An arginine on a loop of the target, a DUF721 domain-containing protein from Vibrio, sits among side chains from both halves of an antibody Fv. That Fv is the binder whose mutants are followed here. Every structure and binding outcome is a computational estimate, with nothing measured in the laboratory.

Target sequence: MRLERIKEGEFKRLAQLKAFEGVLAQESSTVANKFHLIGVNFTQQVQYAVRAGRTDTLRAWRMDHLTTLIKSHGITRMEVRFSEKPDGS

Starting Fv: VH: QVQLQQSGPGLVKPSQTLSLTCGISGDSISSKYTSWNWLRQSPSRGLEWLGRTYVNSSWKNDYAVSMKSRITINPDTSRNQFSLQLNSVTPEDTAVYYCARELEVDPDEPVYYMDVWGRGTLVTVSS VL: QSVLTQPPSASGTPGQRVTISCSGSSSNIEDNTVNWYQQVPGKPPKLLIYYNNKRPSGVSDRFSGSKSGTSASLAISGLQSEDEADYYCEADDDNSPSVVFGGGTKLTVL

Folding the sequences together gives this model.
Amino acid sequence: MRLERIKEGEFKRLAQLKAFEGVLAQESSTVANKFHLIGVNFTQQVQYAVRAGRTDTLRAWRMDHLTTLIKSHGITRMEVRFSEKPDGS
Amino acid sequence: QVQLQQSGPGLVKPSQTLSLTCGISGDSISSKYTSWNWLRQSPSRGLEWLGRTYVNSSWKNDYAVSMKSRITINPDTSRNQFSLQLNSVTPEDTAVYYCARELEVDPDEPVYYMDVWGRGTLVTVSS
Amino acid sequence: QSVLTQPPSASGTPGQRVTISCSGSSSNIEDNTVNWYQQVPGKPPKLLIYYNNKRPSGVSDRFSGSKSGTSASLAISGLQSEDEADYYCEADDDNSPSVVFGGGTKLTVL
């Protein structure tokens, strides 16, 4: 599945267009207790990961902030995935 | 204390390549959550961002759309410096050129700014 | 033409409060954070305000920033002669890997 790193504004646009068939919060392997936001389109075989902005570093949120963001984009369901122990990353 | 030191010729003929170098002291060009930027400033266009280089698993470049066909920014990790090459210059490329460090302070609240600037290099494009 | 619009000049007398506006769009100012830079003649820009309204260490609390919708504002209270400089707003833009600046405002202290 192809991974695209997009800015939050593009994520909002795609969410408004109902482009995501699933939304995932993936626990970060590099930032403790924070999560990356990923929109998934299984039909087109693409994942859209939200970048921090000016670089392609993935943006990482506290879960409570991510929840607020997700709801503000009209998303009502999200899968949460925890990573294995961060010391092995 | 981070400092940026710029070098390169101040006079370039039209159609030639403008070439500048920015040396970094007090920090590493490979530092995480940083990017290394070139900008320029002229009376007619004001302050203008040209592009950046940074490492995230591999070296990456972002260029302003208006410059993308003519610009190259290269890191040199062994000398702890980065360069600007701008091809096919015209008198409209006459400006003071700056290099700048940009910090990405917090990825969950995207806080980023250019905190350290070089002194600037006036480059005149003239016959 | 700059992507962000600033008045080309502003002025005030010592002790007054001056504001400098910065107008953009939903893809830059509204969706992203705004930085402000001060440039004294002959010097490079210096960070003045970041993340809309935060001051780096060493910047006087006479400087403040705010953002509403597609507009941002820099306020300078207790105006002093050393505040005479050029001021630039800056933001990221969602539509490209671009950093966009305002055209700059020359502040004169009368």

H: and L: mark the binder's heavy and light chains, each numbered sequentially, and unprefixed residues belong to the target. The arginine is R54. At the start it forms salt bridges with H:E102 and L:E90 and lies against H:R52, H:Y112, L:D92 and L:V99. Nearby, CDR-H2 meets T55 and D56, CDR-H3 reaches K34, R59 and A60, and CDR-L3 meets K7. Each mutant is built on and compared with the incumbent, the best design so far, which is initially the starting Fv.

Q: What does L:D92→Y + L:D94→E do in CDR-L3?

A: The mutant is expected to be a weaker binder and is dropped. L:D92 pairs with K7 and rests against R54, while L:D94 only grazes K7 and G9. The mutant cannot be placed reliably on the target. Losing an acid between two basic residues is a plausible cause, but neither mutation is tested alone.

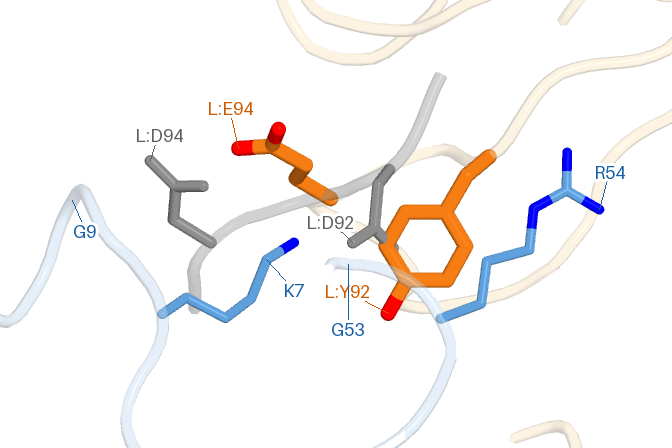
L:D92→Y + L:D94→E near K7, G9, G53 and R54, with old side chains in gray, new ones in orange and target residues in blue. Each close-up shows one of several predicted models, with close polar atoms joined by dashes; the discussion ignores those that don't recur across predictions.

Q: How does H:Y112→R fare in CDR-H3?

A: A much weaker binder is expected, so the tyrosine stays. Its ring lies against R54, and with arginine there the model finds no dependable complex. An aromatic face suits a flat guanidinium group, whereas a second positive charge probably repels it.

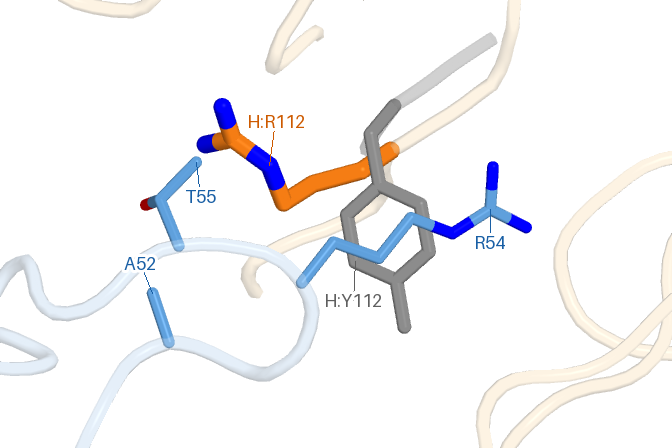
H:Y112→R beside A52, R54 and T55.

Q: What about the opposite exchange, H:R52→Y, in CDR-H2?

A: This mutant is expected to bind more weakly and is set aside. Tyrosine keeps the arginine's contact with R54 and its hydrogen bond to that residue's backbone, while removing a close pairing of like charges. H:N37 and H:W49 also gain contact with R54. However, the L:E90 salt bridge to R54 and the backbone bond between H:D108 and A60 disappear, which may outweigh those gains.

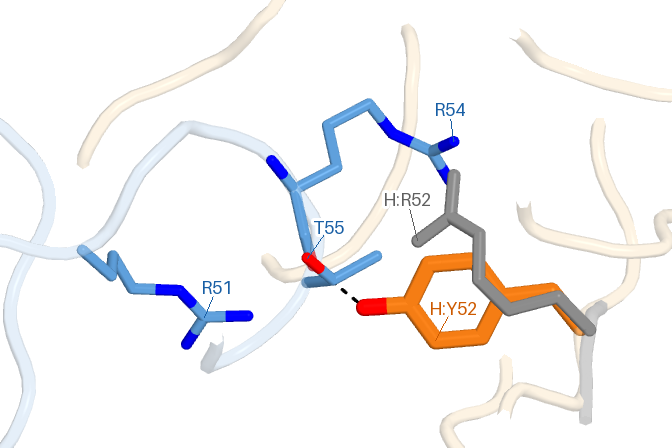
H:R52→Y with R51, R54 and T55.

Q: What happens with H:N56→K, also in CDR-H2?

A: It is expected to make a weaker binder, and the incumbent stands. The asparagine hydrogen-bonds to D56, so lysine might seem a natural partner, yet no reliable binding geometry emerges. H:K60 already pairs with D56 and the target's R5 is close, so another long, positive side chain may fit poorly.

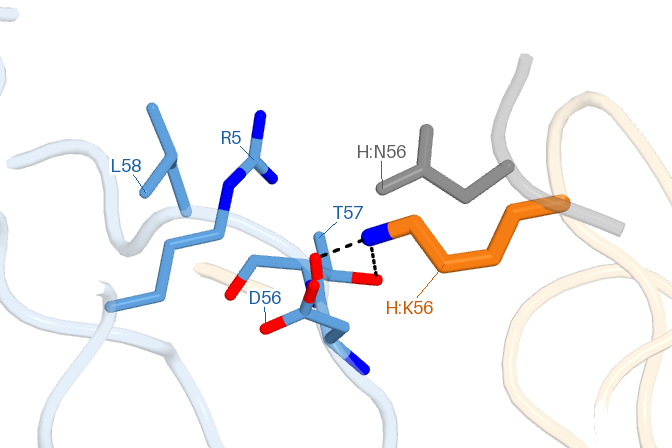
H:N56→K near R5, D56, T57 and L58.

Q: Where does H:Y54→L lead?

A: To what is expected to be a weaker binder, which is not kept. This CDR-H2 tyrosine covers T55 and D56 and hydrogen-bonds to the D56 backbone. Leucine offers neither the broad ring nor the hydroxyl, which may be why the mutant's position on the target becomes uncertain.

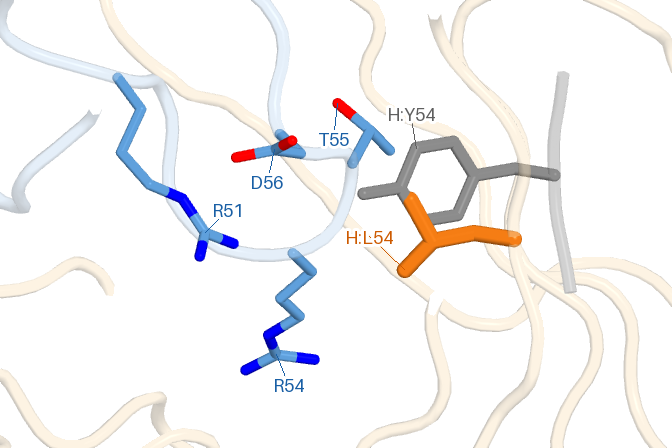
H:Y54→L beside R51, R54, T55 and D56.

Q: What is the effect of L:D93→S?

A: Predicted binding is about the same, and the incumbent remains. This CDR-L3 residue bonds to K7 through its own backbone, and serine preserves that bond. The acidic side chain appears to contribute little.

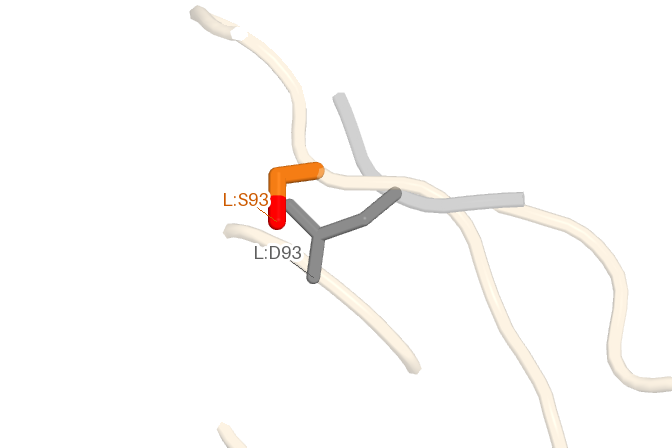
L:D93→S, with no target residue close enough to be drawn.

Q: How does the CDR-H3 pair H:E102→R + H:Y112→W perform?

A: It is expected to be a far weaker binder and is discarded. Both original residues lie against R54, with H:E102 supplying a salt bridge, and the mutant yields no trustworthy complex. Charge reversal beside R54 is the obvious suspect, though the bulkier tryptophan could also contribute.

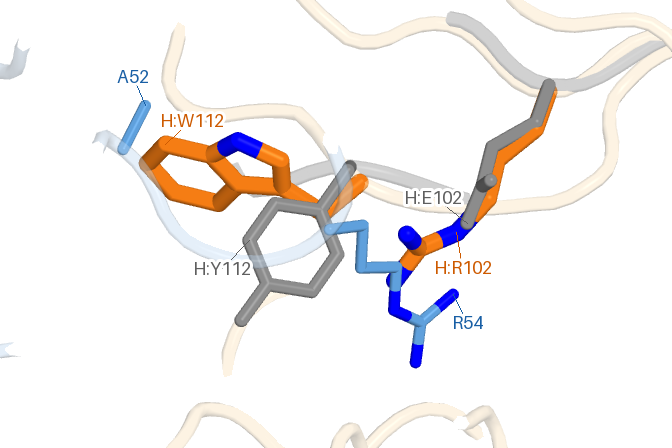
H:E102→R + H:Y112→W laid onto the earlier design's pose, with A52 and R54.

Q: What comes of H:Y54→E + H:D108→N + L:D93→P?

A: The expectation is a much weaker binder, so none is carried forward. The mutant has no dependable placement, and each mutation carries a risk. Glutamate replaces the ring over T55 and D56 with a charge like that of D56, asparagine cannot make the salt bridge to K34, and proline constrains a backbone that bonds to K7. Their shares cannot be separated.

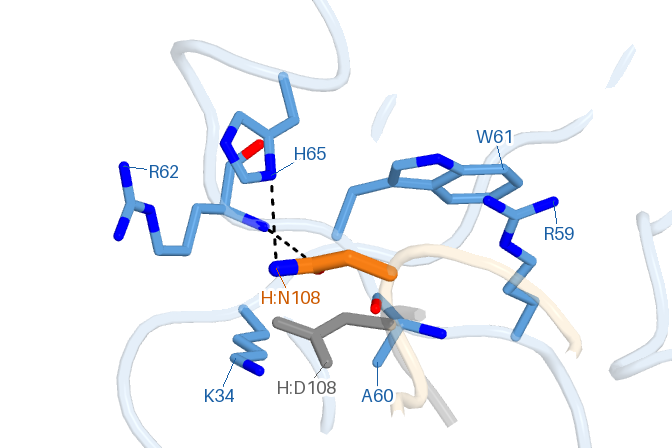
H:D108→N among K34, R59, A60, W61, R62 and H65.

Q: What follows from H:S57→E + H:D108→E?

A: This mutant is expected to be a stronger binder and becomes the incumbent. In CDR-H3, H:E108 keeps the aspartate's salt bridge to K34 and its backbone bonds to R59 and A60. One carbon longer, it also lies against A60, W61 and the helix residue H65, and hydrogen-bonds to H65 and the R62 backbone. Its neighbor H:P107 now touches V31. In CDR-H2, H:E57 just reaches R5, where serine had no lasting contact. The extra reach at H:108 looks the likelier explanation, although the two arrive together.

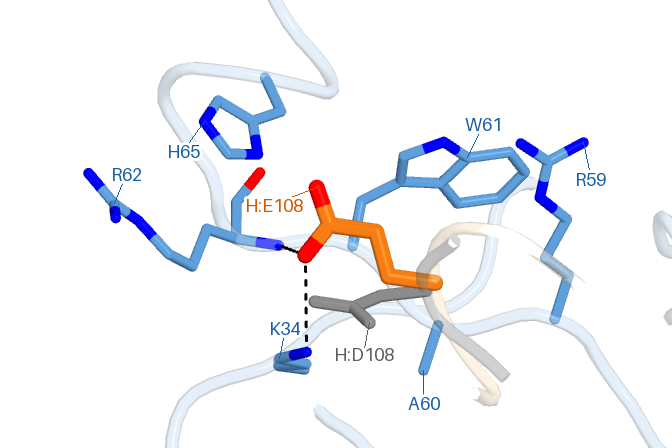
H:D108→E with K34, R59, A60, W61, R62 and H65.

Q: What does H:S35→F do in CDR-H1?

A: Phenylalanine is expected to give a far weaker binder and is rejected. The serine only brushes T55, and the mutant cannot be positioned with confidence. A large ring probably has too little room here, even though the original contact is faint.

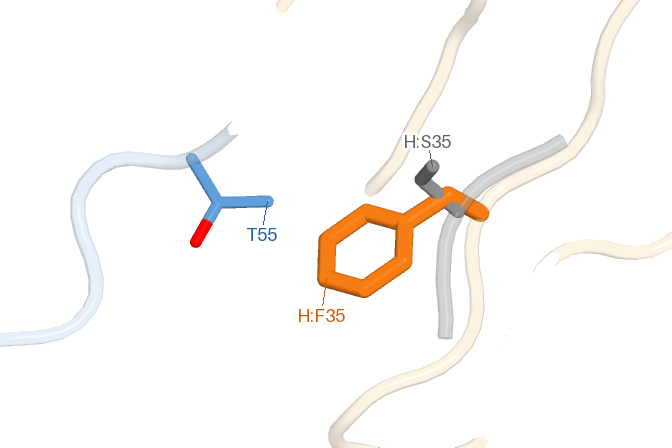
H:S35→F next to T55.

Q: How does L:P97→R turn out in CDR-L3?

A: A stronger binder is expected, and this mutant takes over as incumbent. Proline skims K7, while arginine makes no persistent contact with the target, so direct contacts do not explain the result. Elsewhere, H:E104 gains contact with G53 and the R54 backbone, and H:N56 settles against D56. The hydrogen bonds from H:R52 to R54 and L:D93 to K7 are lost, as is the contact of H:P110 with R59. Removing proline may let the loops adjust.

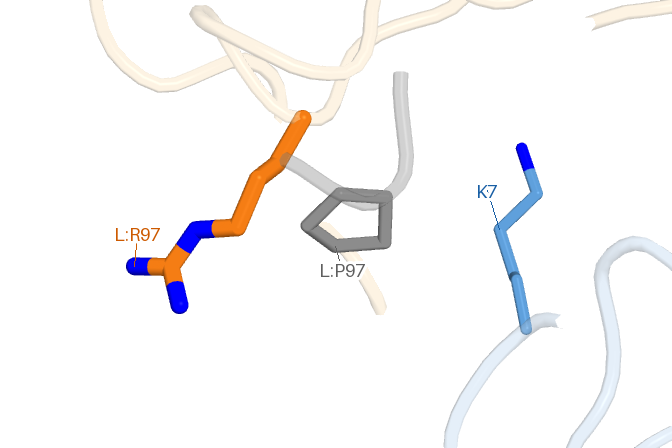
L:P97→R near K7.

Q: What is the result of H:E104→L + H:P107→L + L:D92→E?

A: The combination is expected to be a stronger binder, and all three mutations enter the incumbent. H:E104 had hydrogen-bonded to T55 and the backbone of the R54 loop, whereas leucine nestles against A52 and T57, whose methyl groups suit a nonpolar partner. H:L107 retains proline's backbone bond to A60 but leaves V31. L:E92 keeps the salt bridge to K7 and still touches R54, though without the ionic pairing aspartate had there. H:P110 now meets A52 and R59, and H:R52 regains its hydrogen bond. Better nonpolar packing around A52 may be responsible, but no mutation is isolated.

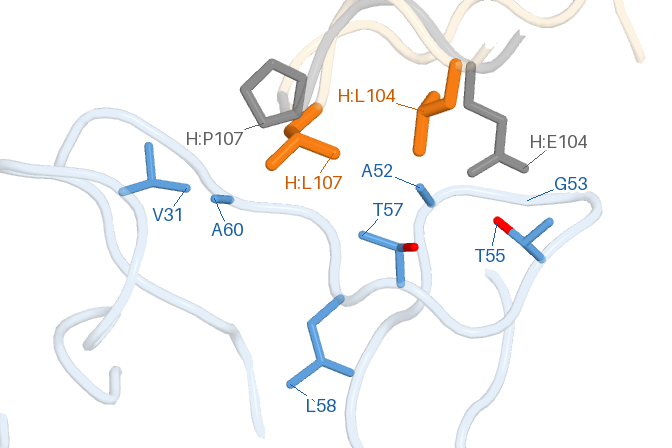
H:E104→L + H:P107→L with V31, A52, G53, T55, T57 and A60.

Q: What about H:S35→N + L:N32→P, in the two CDR1 loops?

A: The mutant is expected to bind about as well as the incumbent, which stays. Asparagine brushes T55 just as serine does, suggesting that H:35 accepts a modest polar side chain. Proline gives up the hydrogen bond from L:N32 to K7, while L:I29 gains contact with G9. H:Y112 shifts its hydrogen bonding from the backbone of G53 and R54 to that of A52. These exchanges seem to balance.

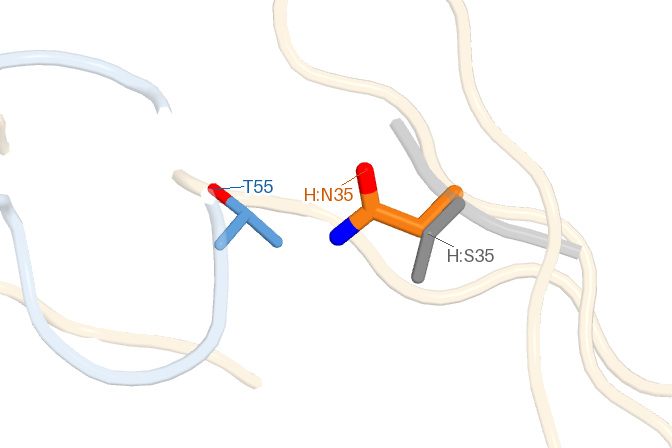
H:S35→N next to T55.

Q: How does H:S35→T + H:N56→A + H:P110→A compare?

A: No real change in binding is expected, and the set is not adopted. Threonine still grazes T55. H:A56 trades a hydrogen bond to D56 for simple contact, and H:A110 holds on to A52 but loses R59. Elsewhere, H:Y33 gains a hydrogen bond to T30, and H:L107 touches A60 but loses its backbone bond there. Small residues seem tolerable at all three positions, at least together.

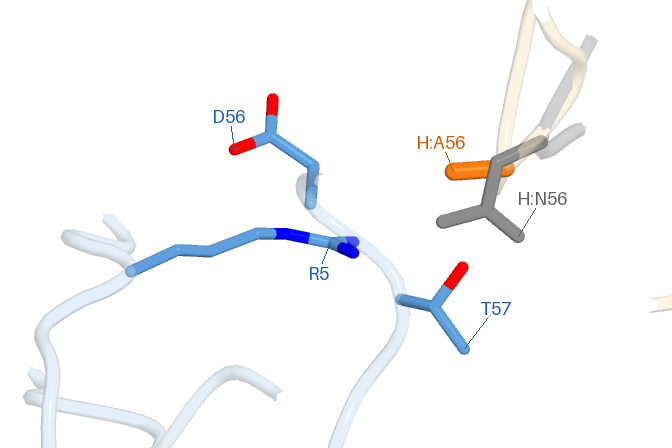
H:N56→A near R5, D56 and T57.

Q: What happens with H:E102→W + H:P110→W + L:R97→K?

A: This is expected to be a much weaker binder, and it goes no further. No reliable complex is found. One tryptophan removes a salt bridge to R54, and the other brings a large ring to where proline fits against A52 and R59. Lysine keeps the positive charge that L:R97 by now holds near R51. The lost acid and added bulk are the likelier causes, though neither is tested separately.

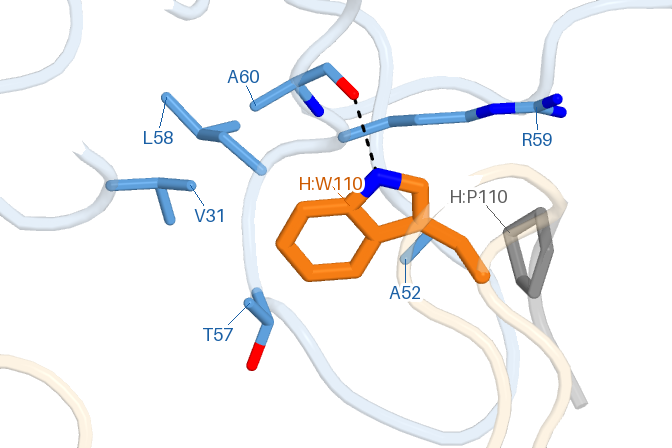
H:P110→W among V31, A52, T57, L58, R59 and A60.

Q: Where does H:N56→S + H:K60→N + L:R97→Y leave the design?

A: Expected binding is roughly unchanged, so the incumbent is retained. Serine preserves the hydrogen bond to D56, but H:N60 only skims that residue, losing lysine's salt bridge. L:Y97 replaces a like charge near R51 with a ring against K7, R51 and R54, and L:E92 gains a salt bridge to R54. Light-chain gains may offset the loss at D56. Arginine is apparently not the only workable choice at L:97.

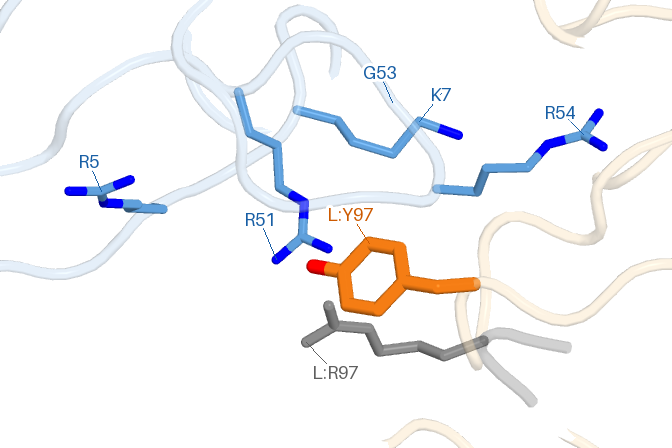
L:R97→Y with R5, K7, R51, G53 and R54.

Q: What does H:E108→G + H:E109→Y do in CDR-H3?

A: It is expected to produce a weaker binder and is not kept. Glycine still bonds to R59 and A60 through its backbone, but the glutamate's links to K34, W61, R62 and H65 vanish. H:Y109, replacing a residue that hardly reaches R59, rests against H65 and hydrogen-bonds to it. That apparently does not repay the loss.

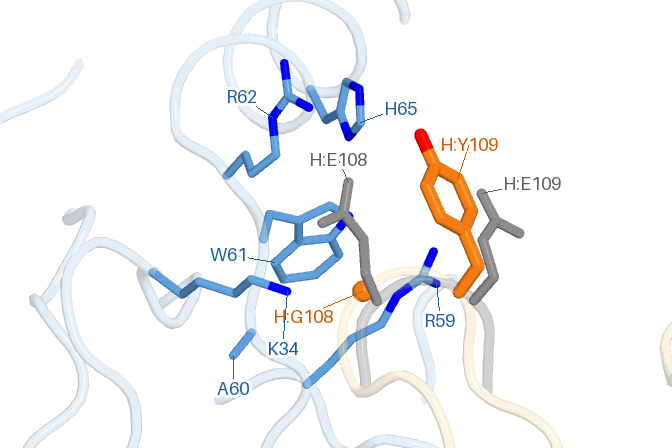
H:E108→G + H:E109→Y beside K34, R59, A60, W61, R62 and H65.

Q: What is the effect of H:V111→I + L:S98→A?

A: The mutant is expected to be an equally good binder, and the incumbent holds. Neither position, in CDR-H3 and CDR-L3 respectively, has a lasting target contact before or after, consistent with these conservative mutations mattering little.

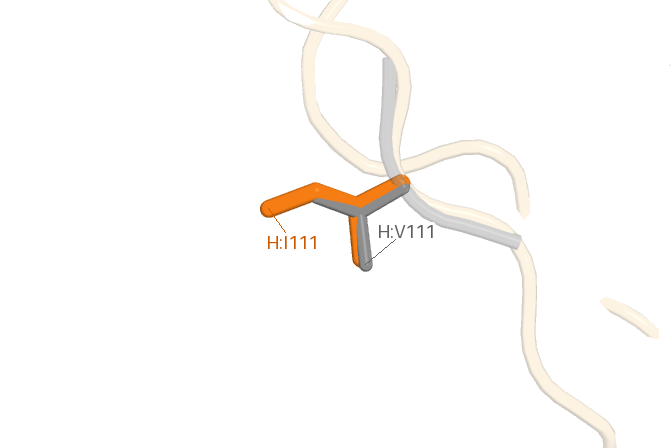
H:V111→I, with no target residue near enough to be drawn.

The best design overall carries H:S57→E + H:E104→L + H:P107→L + H:D108→E + L:D92→E + L:P97→R. It is expected to be a far stronger binder than the starting Fv, and its interface is modelled with confidence.

Final Fv: VH: QVQLQQSGPGLVKPSQTLSLTCGISGDSISSKYTSWNWLRQSPSRGLEWLGRTYVNESWKNDYAVSMKSRITINPDTSRNQFSLQLNSVTPEDTAVYYCARELLVDLEEPVYYMDVWGRGTLVTVSS VL: QSVLTQPPSASGTPGQRVTISCSGSSSNIEDNTVNWYQQVPGKPPKLLIYYNNKRPSGVSDRFSGSKSGTSASLAISGLQSEDEADYYCEAEDDNSRSVVFGGGTKLTVL

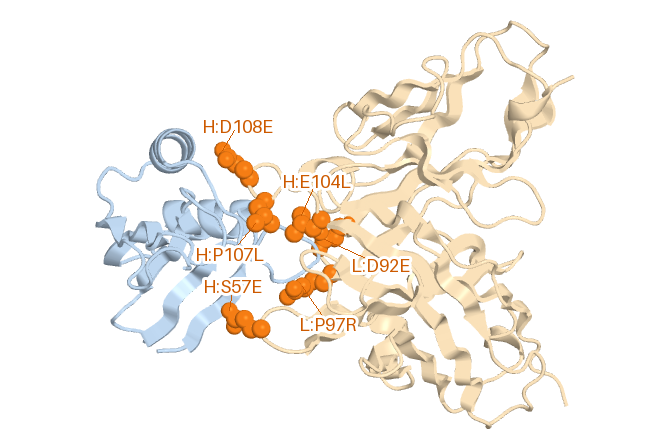
The whole final complex, with the target in pale blue, the binder in pale orange and side chains that differ from the start as orange spheres.

The predictions favor a binder that surrounds R54 with acids, H:E102 and L:E90, and with the ring of H:Y112, which in the final model also hydrogen-bonds along the backbone from G53 to T55. H:R52 is preferred to tyrosine despite its charge. T55 and D56 are best served by tyrosine at H:54, with a small neutral residue at H:56 and H:K60 as a counter-charge, though that salt bridge can be traded away.

Around this center, the models favor glutamate at H:108, long enough to link K34 with W61, R62 and H65. The best combinations also put leucine at H:104 against A52 and T57, acids at L:92 and L:94 facing K7, and H:E57 in a salt bridge with R5. At L:97, arginine is predicted to do better than proline, for reasons the contacts leave unclear.

The predictions argue against new positive charges at H:56 or H:112, a large ring at H:35, and loss of the H:Y54 ring. Mutants that remove the acid at L:92, H:102 or H:108 are all expected to be weaker binders, although each carries other mutations too.